Scientist: The target is a serine aminopeptidase S33 domain-containing protein from Bacteriovoracales.

Its sequence is: MNWLLLRGLARDSRHWYEFPDYVKKMKGTNHVFAIDYLGVGSKNEEKSPLKISDYVEDMRSDWLKLKEENDGPWSVIGISMGGMMALDWCERHSDDFEHAVLLNTSTSDSGKIYHRMSLEAVTTFSKLAFNNNHREREEKALSLTVKMKELSDDLLDAYAAYFEERPLNRANFVRQLIAASHYRLPKKLKTDVLLLAGKQDKLANYKCSVEISKRLGAALELHEQAGHDLPLDDPEWIIKKIEEHYLDSK

The starting minibinder is: MTDTEYQLRAFFNVTLLLFRHPEVFASDDEIHRFLDLFFDAPMDTKRRLAKMNDDELYELAMEMLA

Co-folded model of the target and the binder:
Amino acid sequence: MNWLLLRGLARDSRHWYEFPDYVKKMKGTNHVFAIDYLGVGSKNEEKSPLKISDYVEDMRSDWLKLKEENDGPWSVIGISMGGMMALDWCERHSDDFEHAVLLNTSTSDSGKIYHRMSLEAVTTFSKLAFNNNHREREEKALSLTVKMKELSDDLLDAYAAYFEERPLNRANFVRQLIAASHYRLPKKLKTDVLLLAGKQDKLANYKCSVEISKRLGAALELHEQAGHDLPLDDPEWIIKKIEEHYLDSK
Amino acid sequence: MTDTEYQLRAFFNVTLLLFRHPEVFASDDEIHRFLDLFFDAPMDTKRRLAKMNDDELYELAMEMLA
Repeated sequence: MNWLLLRGLARDSRHWYEFPDYVKKMKGTNHVFAIDYLGVGSKNEEKSPLKISDYVEDMRSDWLKLKEENDGPWSVIGISMGGMMALDWCERHSDDFEHAVLLNTSTSDSGKIYHRMSLEAVTTFSKLAFNNNHREREEKALSLTVKMKELSDDLLDAYAAYFEERPLNRANFVRQLIAASHYRLPKKLKTDVLLLAGKQDKLANYKCSVEISKRLGAALELHEQAGHDLPLDDPEWIIKKIEEHYLDSK
Repeated sequence: MTDTEYQLRAFFNVTLLLFRHPEVFASDDEIHRFLDLFFDAPMDTKRRLAKMNDDELYELAMEMLA
């Protein structure tokens, strides 16, 4: 199995940090790839689209090149807005992935917009857009999203360096929010879906994943202690749930 | 209020309008144009936006797009 990793709002492929190493060690994994969407990372000078489908088409062109060089079945892991991209991709290109694992995701019709983000989170994001101290900015953002671990200096220094090397454009941040606010859940998917959510997530309330699970008939696992950055909080729990659902003997 | 505080408040108000009510704009091209005009706008315009509710923001956005 080859795995494609899709990052969420305001983050790029580098923000997966150590999680790709956990996926690489997972049973049956051949290759792991994380790619950037329009407006972040290696594409940070490009304009972010206003529709999830346009992010997907651009990333799919990159993935088709990876597929040419890497035989075998593919599966996708998407977090938050990356989960919306995975849903759209599987709906419109239903043969591309065997499995879709969605971390702390939502859709415009799986909960109200203000239920998906607390007032504290909205206030914090606005202040972060004008904070020129990159390390302080990342510390404040991660303190909202990481609930199970103290933030190490190595993690904070890495995230600060990622922003310094490839800054996020503020207009693109707003464009990404608009795209996420419009994305509606597909009525059904051919692709098998596993939903994983942290109950301490203050950005995408886990009840959004409960609703998606009911509407798609998809399996759902809830982490009692994890926040929004589930791959940082408990990457081993994610791997365990994927192995139990897809890879272990029934 | 400082100019930075006005810019932060204008940014917050515009972000919330677009996040809560993107449907009030006629097209994606209109939203793209408004965002470009907003980030390039002079401080007097940003000070006005900082003080507006959603209805006022929308009316000013239509003025800027005209």

Colleague: All structures and outcomes here come from comparing predicted interfaces, not from measurement.

Scientist: What does F19D do in the binder's first helix?

Colleague: It is predicted to be harmful. F19 rests against the target's I113, L177 and S181, whereas the mutant cannot be placed reliably. That largely nonpolar patch probably cannot compensate for stripping water from a charged aspartate. F19 stays.

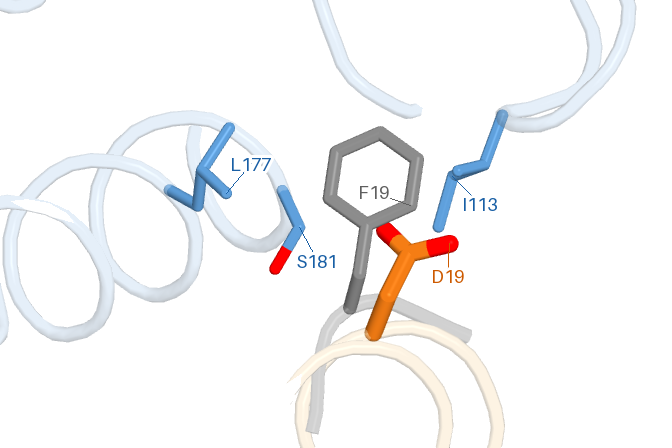
F19D laid onto the parent's pose, with the old side chain gray, the new one orange and target residues I113, L177 and S181 blue. Each close-up shows one of several predicted models, with close polar atoms joined by dashes; only those that persist from model to model count as bonds in the text.

Scientist: And L8E, in the same helix?

Colleague: The predicted effect is strongly positive, and this becomes the parent sequence. Leucine touches target S126, K127 and F130; glutamate keeps K127 and F130. No salt bridge appears, so the contacts don't explain the gain, though the site may prefer a polar residue.

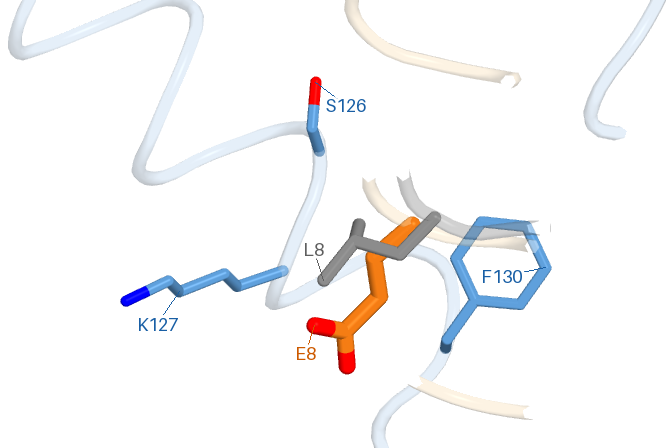
L8E beside target S126, K127 and F130.

Scientist: What about E8W and F19Y, with L35Y and D36K in the second helix?

Colleague: That mutant is expected to be a far weaker binder and is dropped. It docks differently: W8 moves to a target patch including Y114, M117 and L119, Y19 toward target L50 and H182, and Y35 hydrogen-bonds to target S126. K36 loses aspartate's salt bridges with target K47 and R175. Charge reversal and added bulk could both contribute.

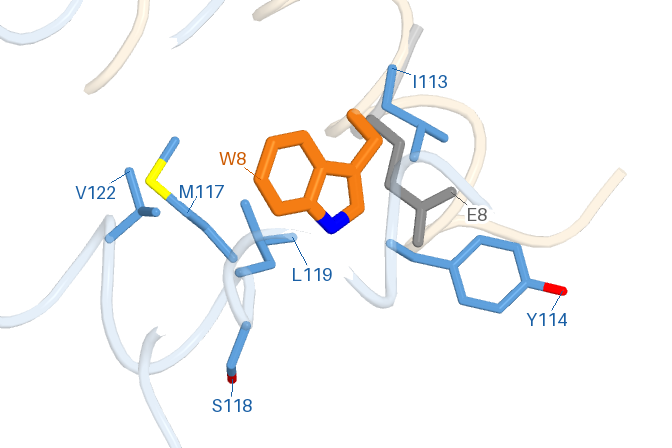
E8W near target I113, Y114, M117 and L119, with the old binder laid onto the new pose.

Scientist: How does F19I fare?

Colleague: It is strongly favored by the calculation and joins the parent sequence. F19 now touches only target S181, while isoleucine meets L177 and forms a backbone hydrogen bond with H182. A smaller hydrophobic side chain may seat the helix better, even though binder F12 loses target L119.

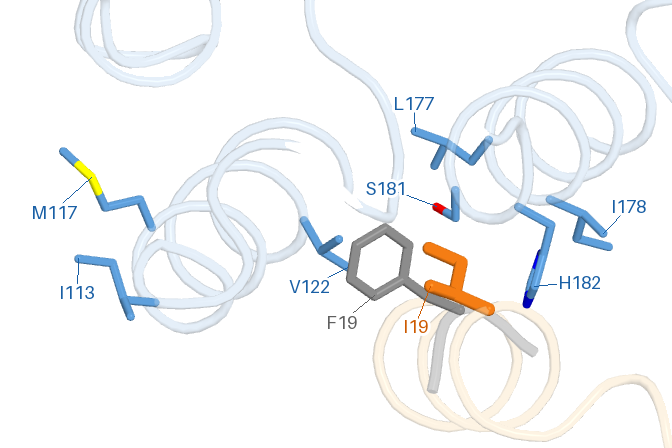
F19I among target L177, I178, S181 and H182.

Scientist: Suppose F11M, F12R, V24R and L35I come together?

Colleague: The combination is predicted to be helpful, and all four enter the parent sequence. M11 keeps phenylalanine's target partners: S126, A129, F130, F173 and V174. R12 retains target V122 and T123 and adds a backbone hydrogen bond with S126. I35 reaches target A171 as well as V174 and R175, while loop position 24 makes no lasting contact either way. Neighbors shift too, with target L177 passing from binder I19 to T15. The fit may be closer, but no single change can take credit.

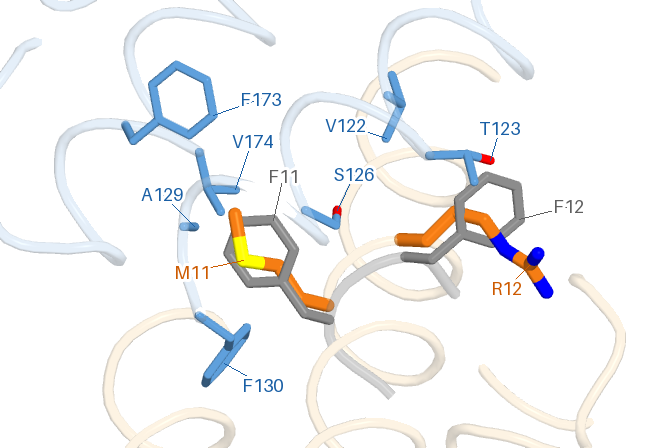
F11M and F12R facing target V122, T123, S126, F130 and F173.

Scientist: What happens with M11E, D28I, I35R and D36P?

Colleague: The predicted effect is strongly negative, so the parent sequence stands. No dependable pose emerges. The changes put charges at the binder's nonpolar packing positions 11 and 35, and remove the acids that pair with target K51 and R175. Proline may also distort the second helix. Any of these could matter.

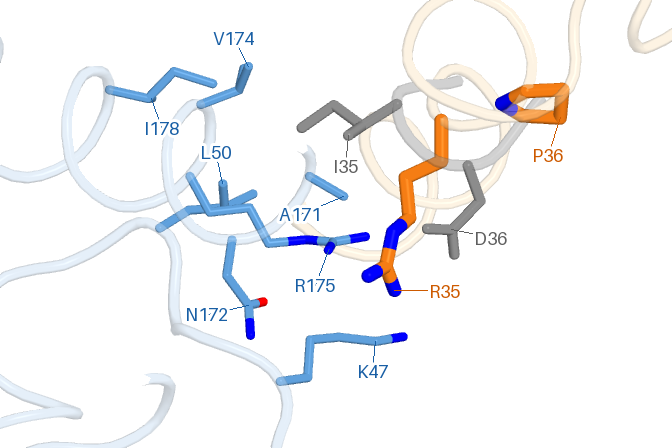
I35R and D36P laid onto the parent's pose, near target K47, A171, V174 and R175.

Scientist: What about E8T alone?

Colleague: It is predicted to be harmless, without a gain, so E8 stays. Threonine keeps target S126 and K127 but no longer reaches F130. That suggests neither glutamate's length nor its charge is essential here.

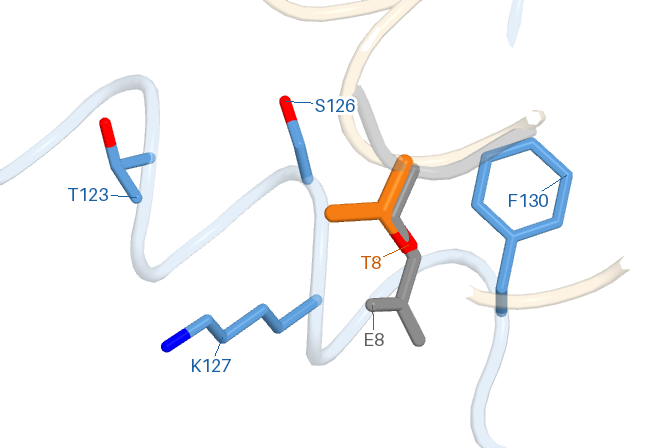
E8T with target T123, S126, K127 and F130.

Scientist: And R12L, a helical turn along?

Colleague: The calculation rates it about equal, and R12 is kept. Leucine still lies against target V122 and T123, without the backbone hydrogen bond to S126. Arginine's charge therefore seems dispensable.

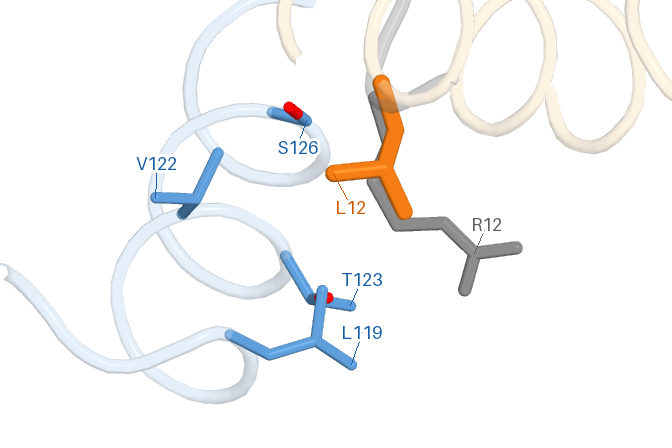
R12L next to target L119, V122, T123 and S126.

Scientist: What does the smaller side chain of R12S do?

Colleague: The predicted effect is neutral, leaving the parent sequence unchanged. Serine gives up the packing on target V122 and T123 but hydrogen-bonds to S126. Binder position 12 apparently manages with either kind of interaction.

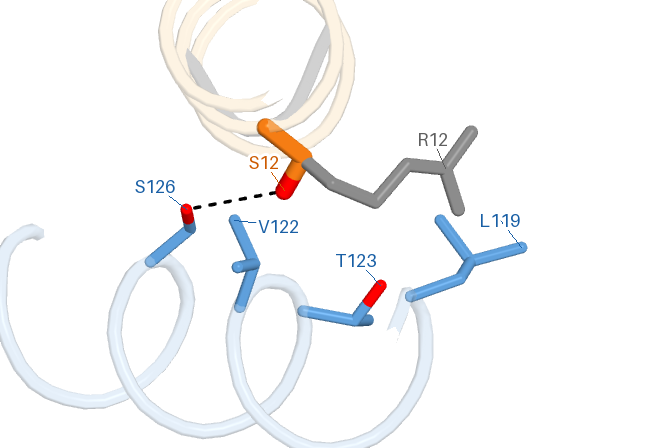
R12S alongside target L119, V122, T123 and S126.

Scientist: How does E8H compare?

Colleague: It is expected to bind about as well and isn't adopted. Histidine touches target S126, K127 and F130, just as glutamate does. Together with threonine, this fits a site that accepts varied polar side chains.

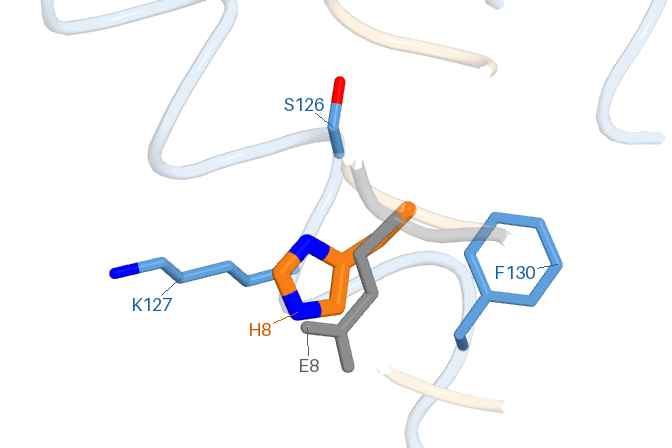
E8H against target S126, K127 and F130.

Scientist: Take L18V in the first helix, with I35M, D36N and F39V in the second.

Colleague: This mutant is heavily disfavored by the calculation and set aside. V18 still meets target I178, but M35 loses target A171 and R175, and V39 loses target R170 and V174. N36 trades the salt bridge with target R175 for a hydrogen bond, and binder H32 also loses part of its hold on R175. The second helix probably grips less well, though the changes can't be judged separately.

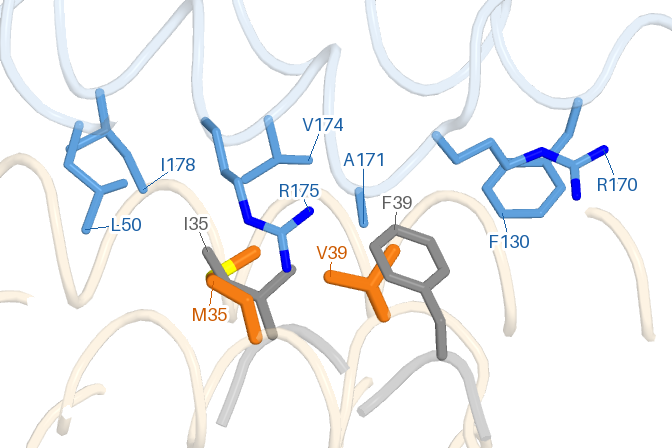
I35M and F39V near target R170, A171, V174 and R175.

Scientist: And E8D, M11L, R12M and L18A, all in the first helix?

Colleague: They are predicted to be very harmful together, and none is kept. D8 only grazes glutamate's partners. L11 holds target F130 and V174 but loses S126, A129 and F173, while M12 retains only target T123. A18 still touches target I178. Thinner packing along this helix is a plausible cause.

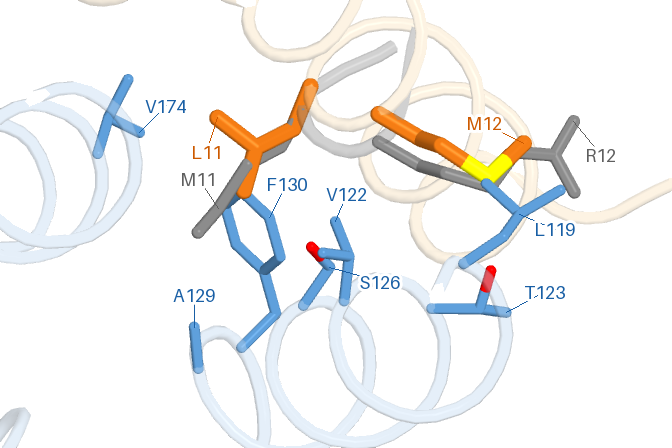
M11L and R12M with target T123, S126, A129, F130 and V174.

Scientist: What comes of T15V, in that same helix?

Colleague: The calculation shows no real preference, so T15 remains. Valine replaces a hydroxyl with a methyl, keeps target V122 and L177, and adds V174, while binder I19 loses target I178. Shape may count for more than polarity here.

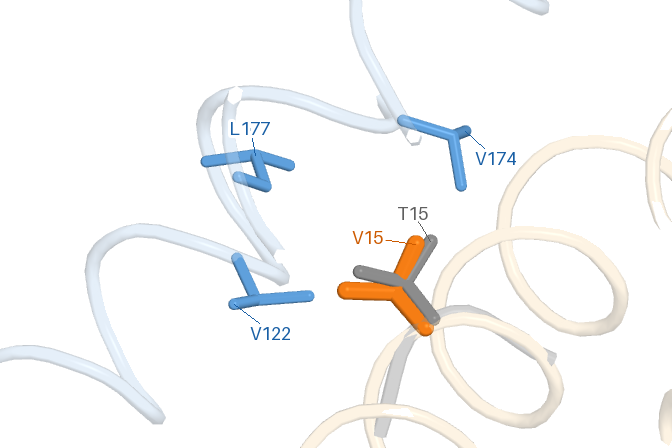
T15V among target V122, V174 and L177.

Scientist: How about Q7W, M11F, R12N and D36S?

Colleague: That is expected to be a weaker binder, so the parent sequence holds. W7 touches target F130 as glutamine does, but F11 lacks methionine's contacts with target A129 and F130. N12 hardly reaches the target, and S36 merely brushes target R175, losing the salt bridge. These losses may add up, but none is isolated.

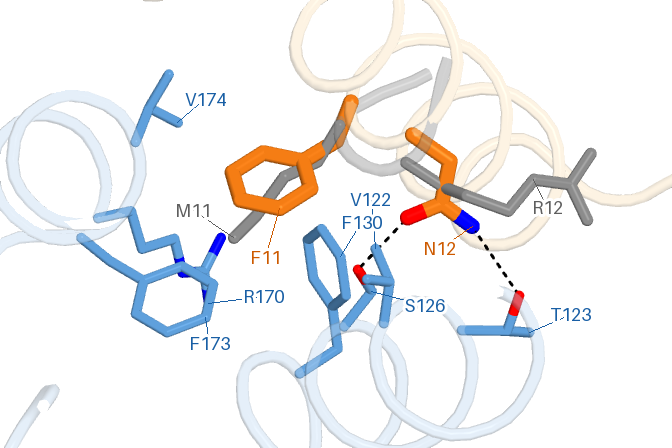
M11F and R12N beside target V122, S126, F130, F173 and V174.

Scientist: And L16V, in the first helix?

Colleague: Its predicted effect is negligible, and L16 stays. The shorter valine keeps target V122 and loses L119, suggesting that the L119 contact contributes little.

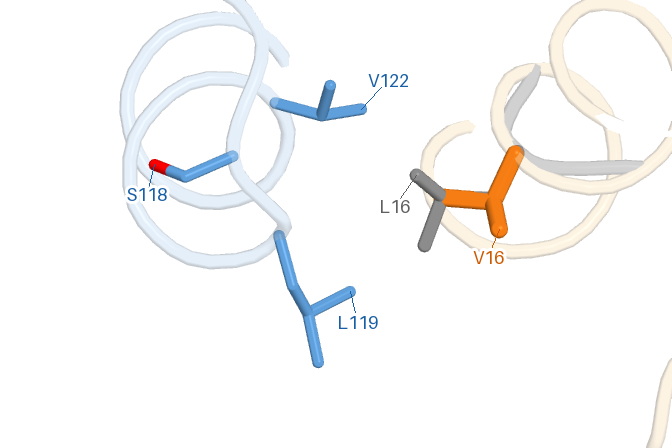
L16V near target S118, L119 and V122.

Scientist: Which design is best overall?

Colleague: The one carrying L8E, F11M, F12R, F19I, V24R and L35I. It is expected to be a far stronger binder than the start, and its interface is modelled with confidence.

Its sequence is: MTDTEYQERAMRNVTLLLIRHPERFASDDEIHRFIDLFFDAPMDTKRRLAKMNDDELYELAMEMLA

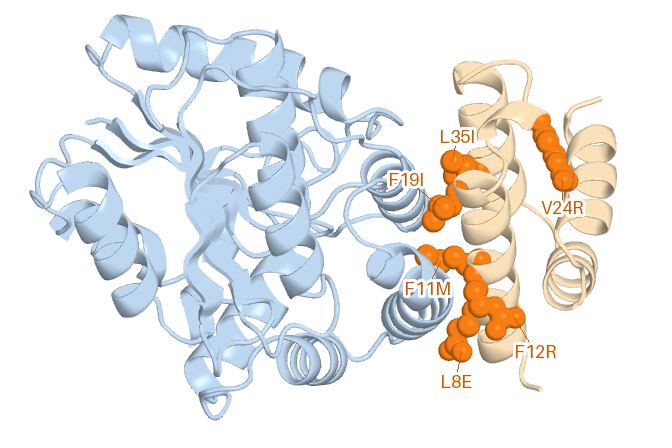
The whole final complex, with the target pale blue, the binder pale orange and side chains that differ from the start as orange spheres.

Scientist: So what does this target want from a binder?

Colleague: The predictions favor two helices covering the target's nonpolar surface around F130, V174 and I178, with acids facing nearby basic residues. The clearest preferences are isoleucine over phenylalanine or aspartate at binder position 19, and glutamate over leucine at 8, where polar threonine or histidine serves equally well. Binder positions 12, 15 and 16 tolerate the single changes tried.

The evidence elsewhere comes from combined changes and is less certain. It favors a flexible, nonpolar M11 reaching target A129 and F173, hydrophobic L18 on target I178, and I35 and aromatic F39 over target A171 and V174. It also supports keeping the binder's D28 and D36 opposite target K51 and R175. The predictions argue against aspartate at binder position 19, and against combinations that put charges at 11 and 35, shrink or enlarge several interface side chains at once, or remove the acid at 36.